# Side-chain substitutions in a minibinder for a glutaredoxin domain

The starting design is a helical minibinder of 77 residues, modelled against a glutaredoxin domain-containing protein from Candidatus Methanomethylicaceae.

Target sequence: MDFLRSLDKPLMQDGKCGEKMGKIKLYKSPSCTRCPIAKFILSRVLVTMGLEYEDLVEEKDTEKDSEAMAELLMLDCDKTPVIKLGDVLIKEEETLVERIVREGIENWIAAGRPE

Starting design: GPSVIRRYNELMASSERLQEYYERILTALEEEGSVEGALDVFAELVKDYPQHLDLIRDFIREVFGDNYVESFLERLQ

Modelled complex:
Amino acid sequence: MDFLRSLDKPLMQDGKCGEKMGKIKLYKSPSCTRCPIAKFILSRVLVTMGLEYEDLVEEKDTEKDSEAMAELLMLDCDKTPVIKLGDVLIKEEETLVERIVREGIENWIAAGRPE
Amino acid sequence: GPSVIRRYNELMASSERLQEYYERILTALEEEGSVEGALDVFAELVKDYPQHLDLIRDFIREVFGDNYVESFLERLQ
């Protein structure tokens, strides 16, 4: 009995037809001393969930990219860091608390990774 | 190949001793609100695990920036 179906690898692909998955947006800037700490915490949380930072996180530099700053202001924020998980924002000092970041990402995943 | 961030975080999760270094790094970052205290812990980590110098240096560069690499390397002298 050959069970060649168990050797099929396409099941690991993201982005199945009809499913949209958003990215985590990290708003940061070079002058922001908290921003490296937020990135450190975010990267650890993702790895502990078996997730890739580079695949899931879109870094937005609000000093180098005027569109990133405009996005931040449209979210009614004017300081970095900010982590955006769909409609949920983790702001400033909250981004430095691993438990808050972890819970936000868990909820975001459970909600289907909304844009 | 695997990113620096992925390789660093897999390393730090690979044993209890390395996880203890992670917790000390995080505590230093939270207490000081700056990278400098964490650099002392990174230096201690590399003295304990000199085979990981290149990875730790590259991680510091990627997450914290080039100026902190110089400060880190000074701590190893």
């Amino acid at each position: 009995m050959d069970f060649l179906r168990s050797l099929d690898k396409p099941l690991m692909q993201d982005g199945k037809c009809g499913e949209k998955m958003g990215k985590i947006k990290l708003y940061k800037s070079p002058s922001c001393t908290r921003c490296p700490i937020a990135k450190f915490i975010l990267s650890r949380v993702l790895v502990t969930m078996g997730l890739e930072y580079e695949d899931l996180v879109e870094e937005k530099d609000t000093e180098k990219d005027s569109e990133a700053m405009a996005e931040l202001l449209m979210l009614d924020c004017d300081k970095t860091p900010v982590i955006k998980l769909g409609d949920v924002l983790i702001k400033e000092e909250e981004t430095l608390v691993e438990r808050i970041v972890r819970e936000g990402i868990e909820n975001w995943i459970a909600a289907g990774r909304p844009e | 190949g695997p990113s620096v961030i992925r390789r660093y975080n897999e390393l730090m999760a690979s044993s209890e001793r390395l996880q203890e270094y992670y917790e000390r790094i995080l505590t230093a970052l939270e207490e000081e609100g700056s990278v400098e205290g964490a650099l002392d812990v990174f230096a201690e980590l590399v003295k304990d695990y000199p085979q990981h110098l290149d990875l730790i240096r590259d991680f510091i560069r990627e997450v914290f920036g080039d100026n902190y690499v110089e400060s880190f390397l000074e701590r190893l002298q």

The binder lays helices 1, 2 and 4 against a mostly helical site. Its Y8, Y22, I25, L29, F59, V63 and F64 gather around target F40, while its I5, N9 and L26 cover neighboring surface. Salt bridges join binder R6 to target E52 and binder E62 to target K39.

All structures and changes in binding described here are computational predictions, with no laboratory measurement behind them. Each variant is built on, and compared with, the best design so far, called the reference.

## V63D

Aspartate in place of V63, on binder helix 4, gives a far poorer predicted binder. Valine rests against target K39 and F40, whereas aspartate keeps only the K39 contact. The likely cost is the exchange of nonpolar packing for a carboxylate that prefers water to the edge of an aromatic ring.

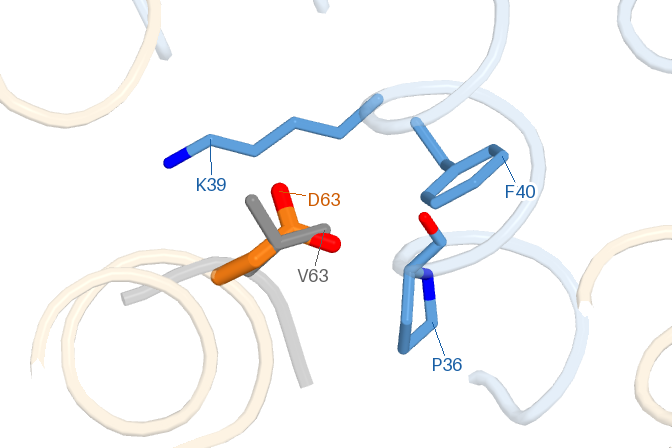
V63D beside target P36, K39 and F40, with the old side chain gray, the new one orange and target residues blue. The close-ups each come from a single predicted structure, whose polar contacts are dashed; the text counts only contacts that most of the models share.

## I25R

I25R, on helix 2, ranks far worse than the reference. Isoleucine lies against target F40, and with arginine the binder can no longer be placed reliably. A long, charged side chain probably suits this nonpolar cluster poorly, although there are no dependable new contacts to confirm that.

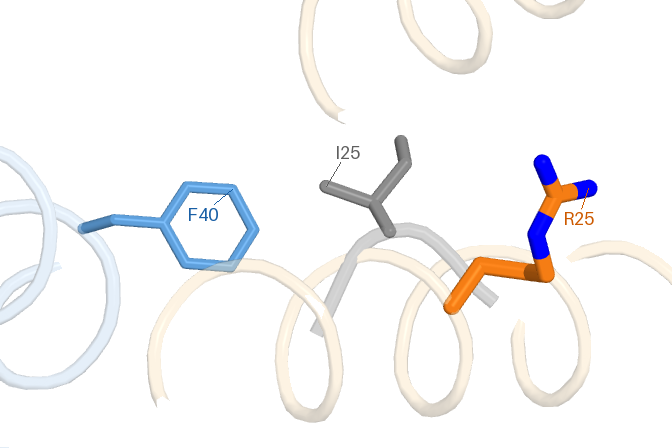
I25R near target F40, with the variant laid onto the earlier design's pose.

## S3H

S3H leaves predicted binding about the same and is not kept. Serine, in the loop before helix 1, touches target E54 and forms a hydrogen bond to it, while histidine only grazes that residue. The hydrogen bond therefore seems to contribute little, perhaps because water can readily replace it.

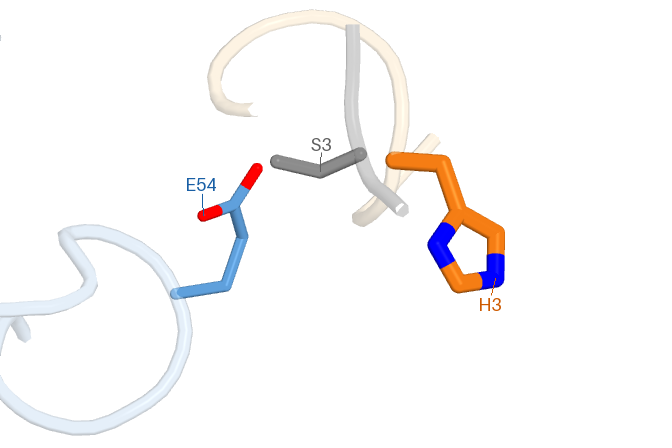
S3H beside target E54.

## Y8F

Y8F, on helix 1, is computed to be favorable and becomes the reference. Tyrosine sits against target F40, but phenylalanine scarcely reaches it, and binder Y22 loses its hydrogen bond to target E98. These contacts do not explain the gain. One possibility is that the ring is easier to shield from water without its hydroxyl.

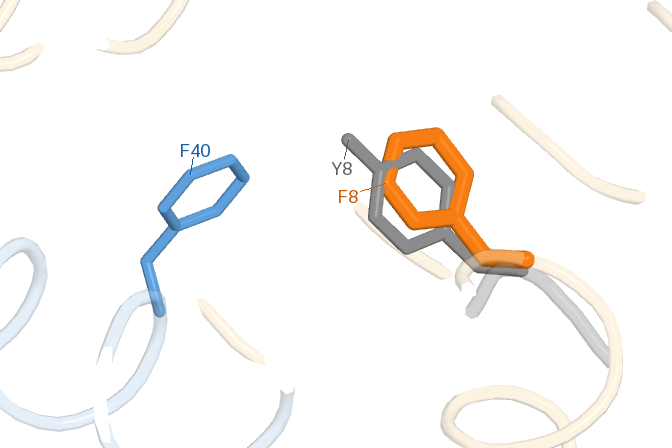
Y8F beside target F40.

## F59V

Shortening F59 to valine on helix 4 is expected to hurt greatly. Either residue touches target F40, but other contacts disappear: binder I5 with target Y53, binder N9 with target V47, and binder I25 with target F40. Such scattered losses suggest that the large ring also holds the binder's helices in position.

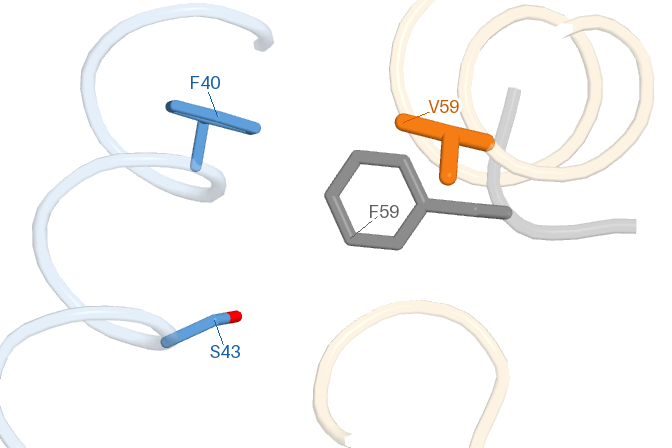
F59V with target F40 and S43.

## V63W

With tryptophan at position 63, the design ranks far worse. The fit of valine against target K39 and F40 gives way to an uncertain binding arrangement. Tryptophan offers plenty of nonpolar surface, so its bulk is the more plausible problem.

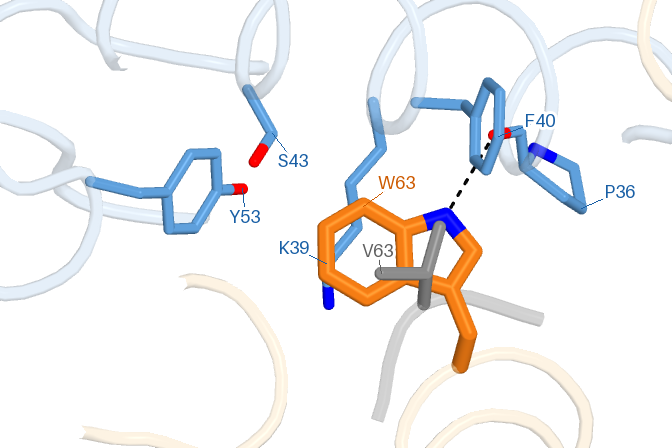
V63W among target P36, K39, F40, S43 and Y53.

## V63Y

V63Y is a much poorer predicted binder. Where valine meets target K39 and F40, tyrosine yields no trustworthy placement of the binder. Together with the tryptophan variant, this suggests that the space is too tight for an aromatic ring.

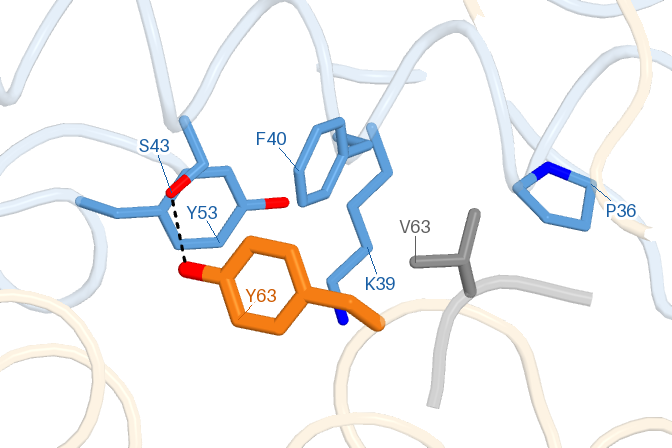
V63Y among target P36, K39, F40, S43 and Y53.

## V63S

The substitution V63S is computed to be strongly unfavorable, and the geometry of the complex is again uncertain. Serine is too small to crowd target K39 and F40, but it lacks the methyl groups that valine sets against them. The position appears to need nonpolar character as well as modest size.

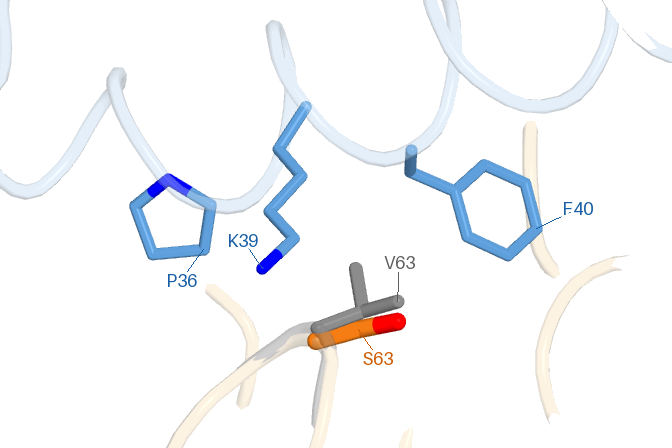
V63S with target P36, K39 and F40.

## I5L

I5L, on helix 1, ranks worse. Both isomers contact target S43 and Y53. The variant even gains packing between binder F8 and target F40, and a hydrogen bond between binder Y22 and target R44. The contacts leave the decline unexplained, though the different branching may alter the fit.

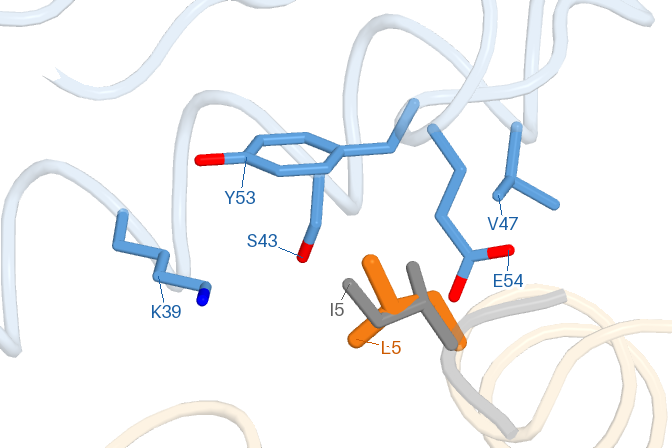
I5L among target K39, S43, V47, Y53 and E54.

## F64V

Valine in place of F64, on helix 4, makes a far poorer predicted binder. Phenylalanine spans target P36 and F40, while valine reaches only P36. Binder L26 also shifts from target I41 to R44, and binder E30 approaches the similarly charged target E98. A new hydrogen bond from binder Y22 to target R44 apparently cannot make up for the reduced cover over F40.

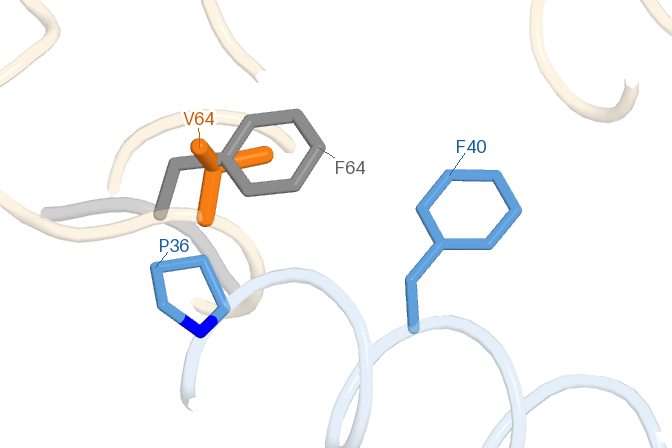
F64V beside target P36 and F40.

## I5E

I5E is expected to hurt severely. The packing of isoleucine against target S43 and Y53 is lost, and the new carboxylate lies near target E54, where repulsion is likely. Among other rearrangements, binder S3 loses its hydrogen bond to E54, and binder Y22 and L26 part from target F40 and I41, respectively.

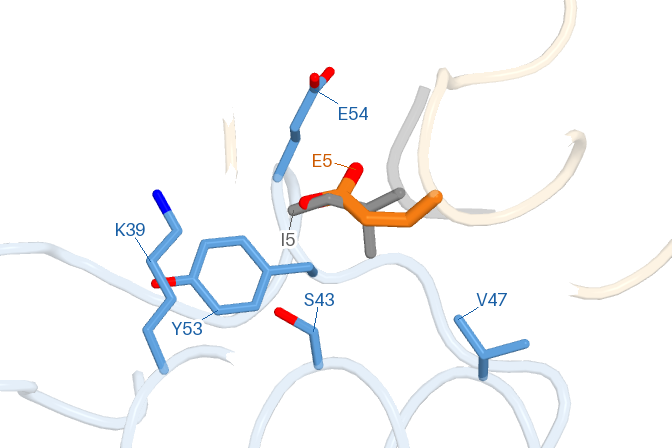
I5E among target K39, S43, V47, Y53 and E54.

## L26D

L26D, on helix 2, ranks far better and joins Y8F in the reference. Leucine leans on target I41, whereas aspartate forms a salt bridge with target R44. The charge pair seems to outweigh both the lost packing and the loss of the hydrogen bond between binder S3 and target E54. A hydrophobic contact can be worth trading when an opposite charge is within reach.

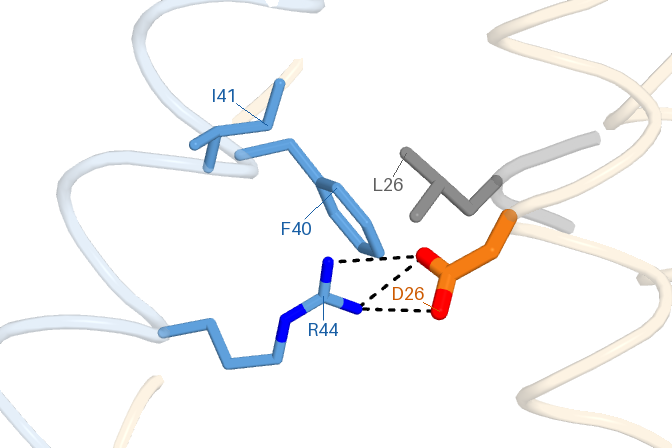
L26D with target F40, I41 and R44.

## Q51E

Predicted binding is essentially unchanged by Q51E, and the reference stands. Neither glutamine nor glutamate at this helix 4 position makes a lasting contact with the target, so the added charge presumably has little to act on.

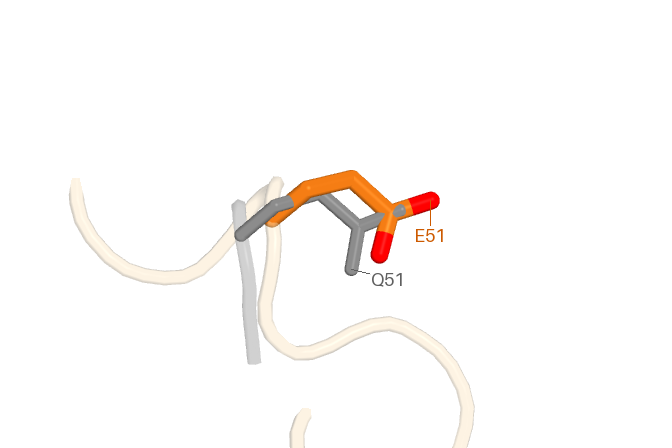
Q51E, with no target residue close enough to be drawn.

## L29F

L29F, on helix 2, ranks level with the reference and is set aside. Phenylalanine contacts target I37 and F40 just as leucine does. Binder R6 gains a hydrogen bond to the backbone of target L51, while binder I25 loses touch with F40. The site appears to accept a larger nonpolar residue without rewarding it.

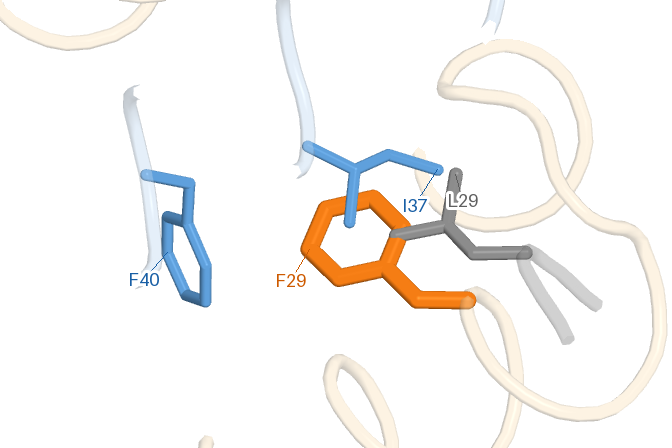
L29F beside target I37 and F40.

## I5R

Arginine at position 5 is computed to be about neutral, so isoleucine stays. Arginine preserves the packing against target S43 and Y53, reaches V47, hydrogen-bonds to S43 and forms a salt bridge with E54. Binder Y22 and E30 also gain polar contacts with target R44. However, the new positive charge sits near target K39, which loses its salt bridge to binder E62, and the gains and costs plausibly cancel.

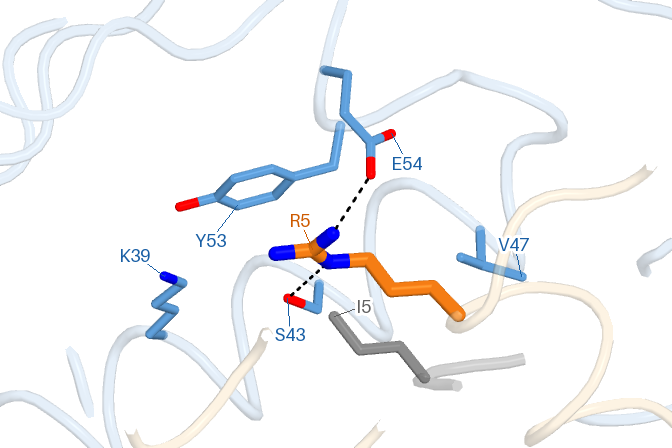
I5R among target K39, S43, V47, Y53 and E54.

## V63D on the Y8F+L26D background

On the present reference, V63D ranks worse, a milder penalty than in the starting design. This time aspartate retains valine's contacts with both target K39 and F40. Binder Y22 gains a hydrogen bond to target R44, and binder E30 engages target I41 and R44. The surrounding interface may cushion the substitution, but valine is still preferred.

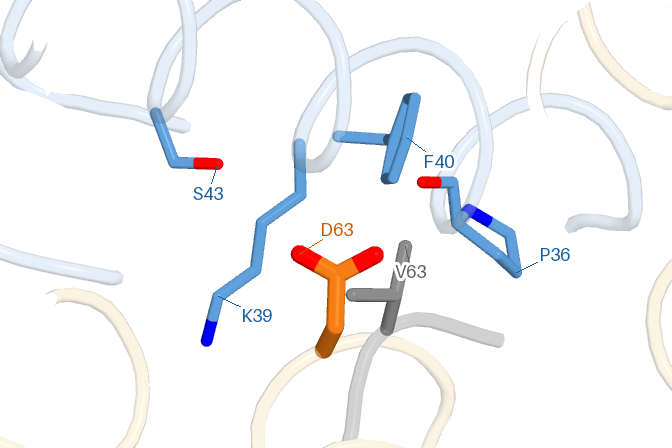
V63D with target P36, K39, F40 and S43.

## G33N

G33N, in the loop after helix 2, makes no appreciable difference to the ranking and is not retained. Glycine brushes target T33 and I37, and asparagine is similarly marginal against target I37 and L96. Binder E30 gains contact with target I41 and a salt bridge to R44, perhaps offset by its approach to target E98.

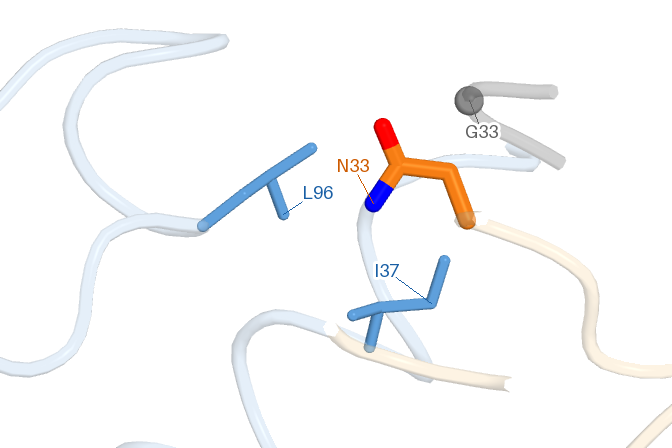
G33N near target I37 and L96.

## E62W

E62W, on helix 4, is a poorer predicted binder. Tryptophan keeps the backbone hydrogen bond to target K39, lies against target K39, S43 and Y53, and removes a negative charge near target E54. Yet it gives up the salt bridge to K39, and binder I25 and F64 both lose contact with target F40. The new packing seems to come at the expense of more valuable interactions.

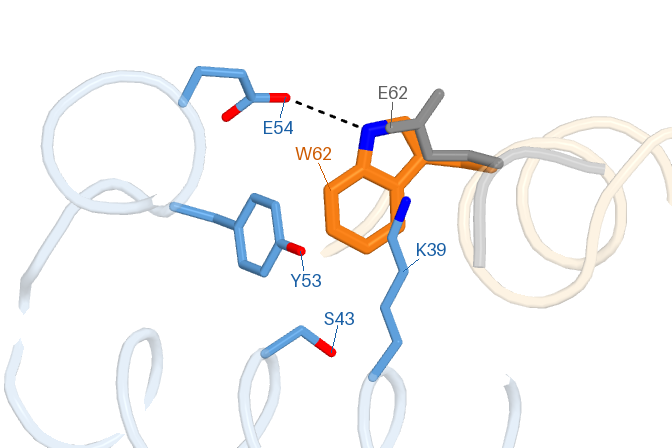
E62W with target K39, S43, Y53 and E54.

## N9F

N9F, on helix 1, is expected to help and is carried forward. In the reference, asparagine touches only target V47, whereas phenylalanine extends across target F40, S43, R44 and V47. Nearby, binder Y22 trades packing against R44 for a hydrogen bond, binder R6 bonds to the backbone of target L51, and binder E30 meets target I41. Broader nonpolar coverage probably drives the gain, even though binder I25 leaves F40.

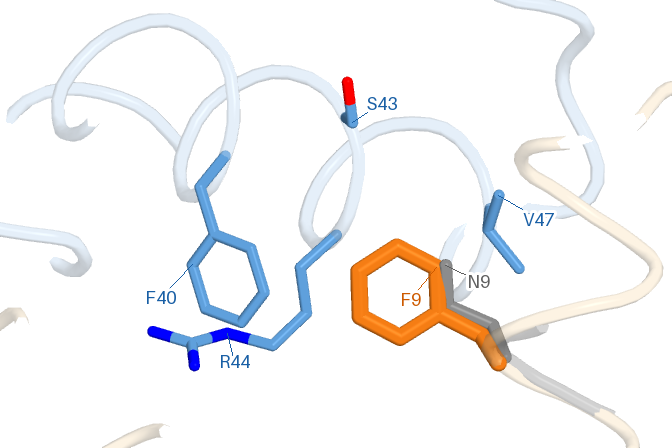
N9F with target F40, S43, R44 and V47.

## The final design: Y8F+N9F+L26D

The best design in the series combines Y8F+N9F+L26D. It ranks far better than the start, and its interface is predicted with confidence.

Final sequence: GPSVIRRFFELMASSERLQEYYERIDTALEEEGSVEGALDVFAELVKDYPQHLDLIRDFIREVFGDNYVESFLERLQ

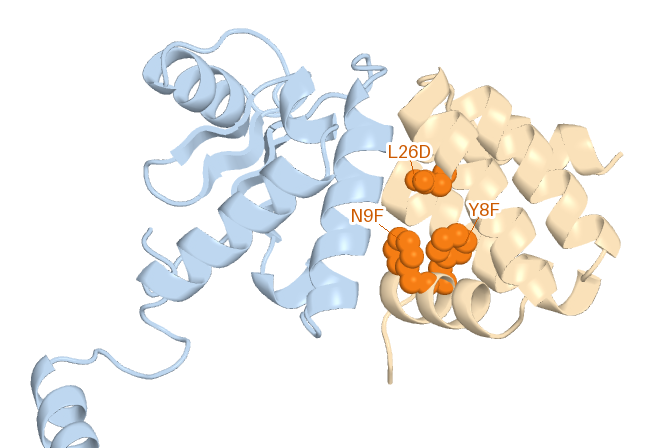
The whole final complex, with the target pale blue, the binder pale orange and side chains that differ from the start as orange spheres.

## What this target wants from a binder

The predictions favor a nonpolar enclosure around target F40, supplied here by binder F9, Y22, L29, F59, V63 and F64. Phenylalanine is preferred to valine at positions 59 and 64, to asparagine at 9 and, for less clear reasons, to tyrosine at 8. Position 63 calls for a compact hydrophobic residue, while 29 accepts leucine or phenylalanine.

Around this center, the models favor complementary charges. Aspartate at binder position 26, paired with target R44, gives the largest predicted gain. Binder E30 shares that arginine, and binder E62 and R6 pair with target K39 and E52. Binder position 5 does about equally well with isoleucine or arginine against target S43 and Y53, and less well with leucine. The substitutions tried at binder positions 3, 33 and 51 matter little.

The computed rankings argue against aromatic or polar side chains at binder position 63, arginine at 25, tryptophan at 62, and an acid at position 5, beside target E54.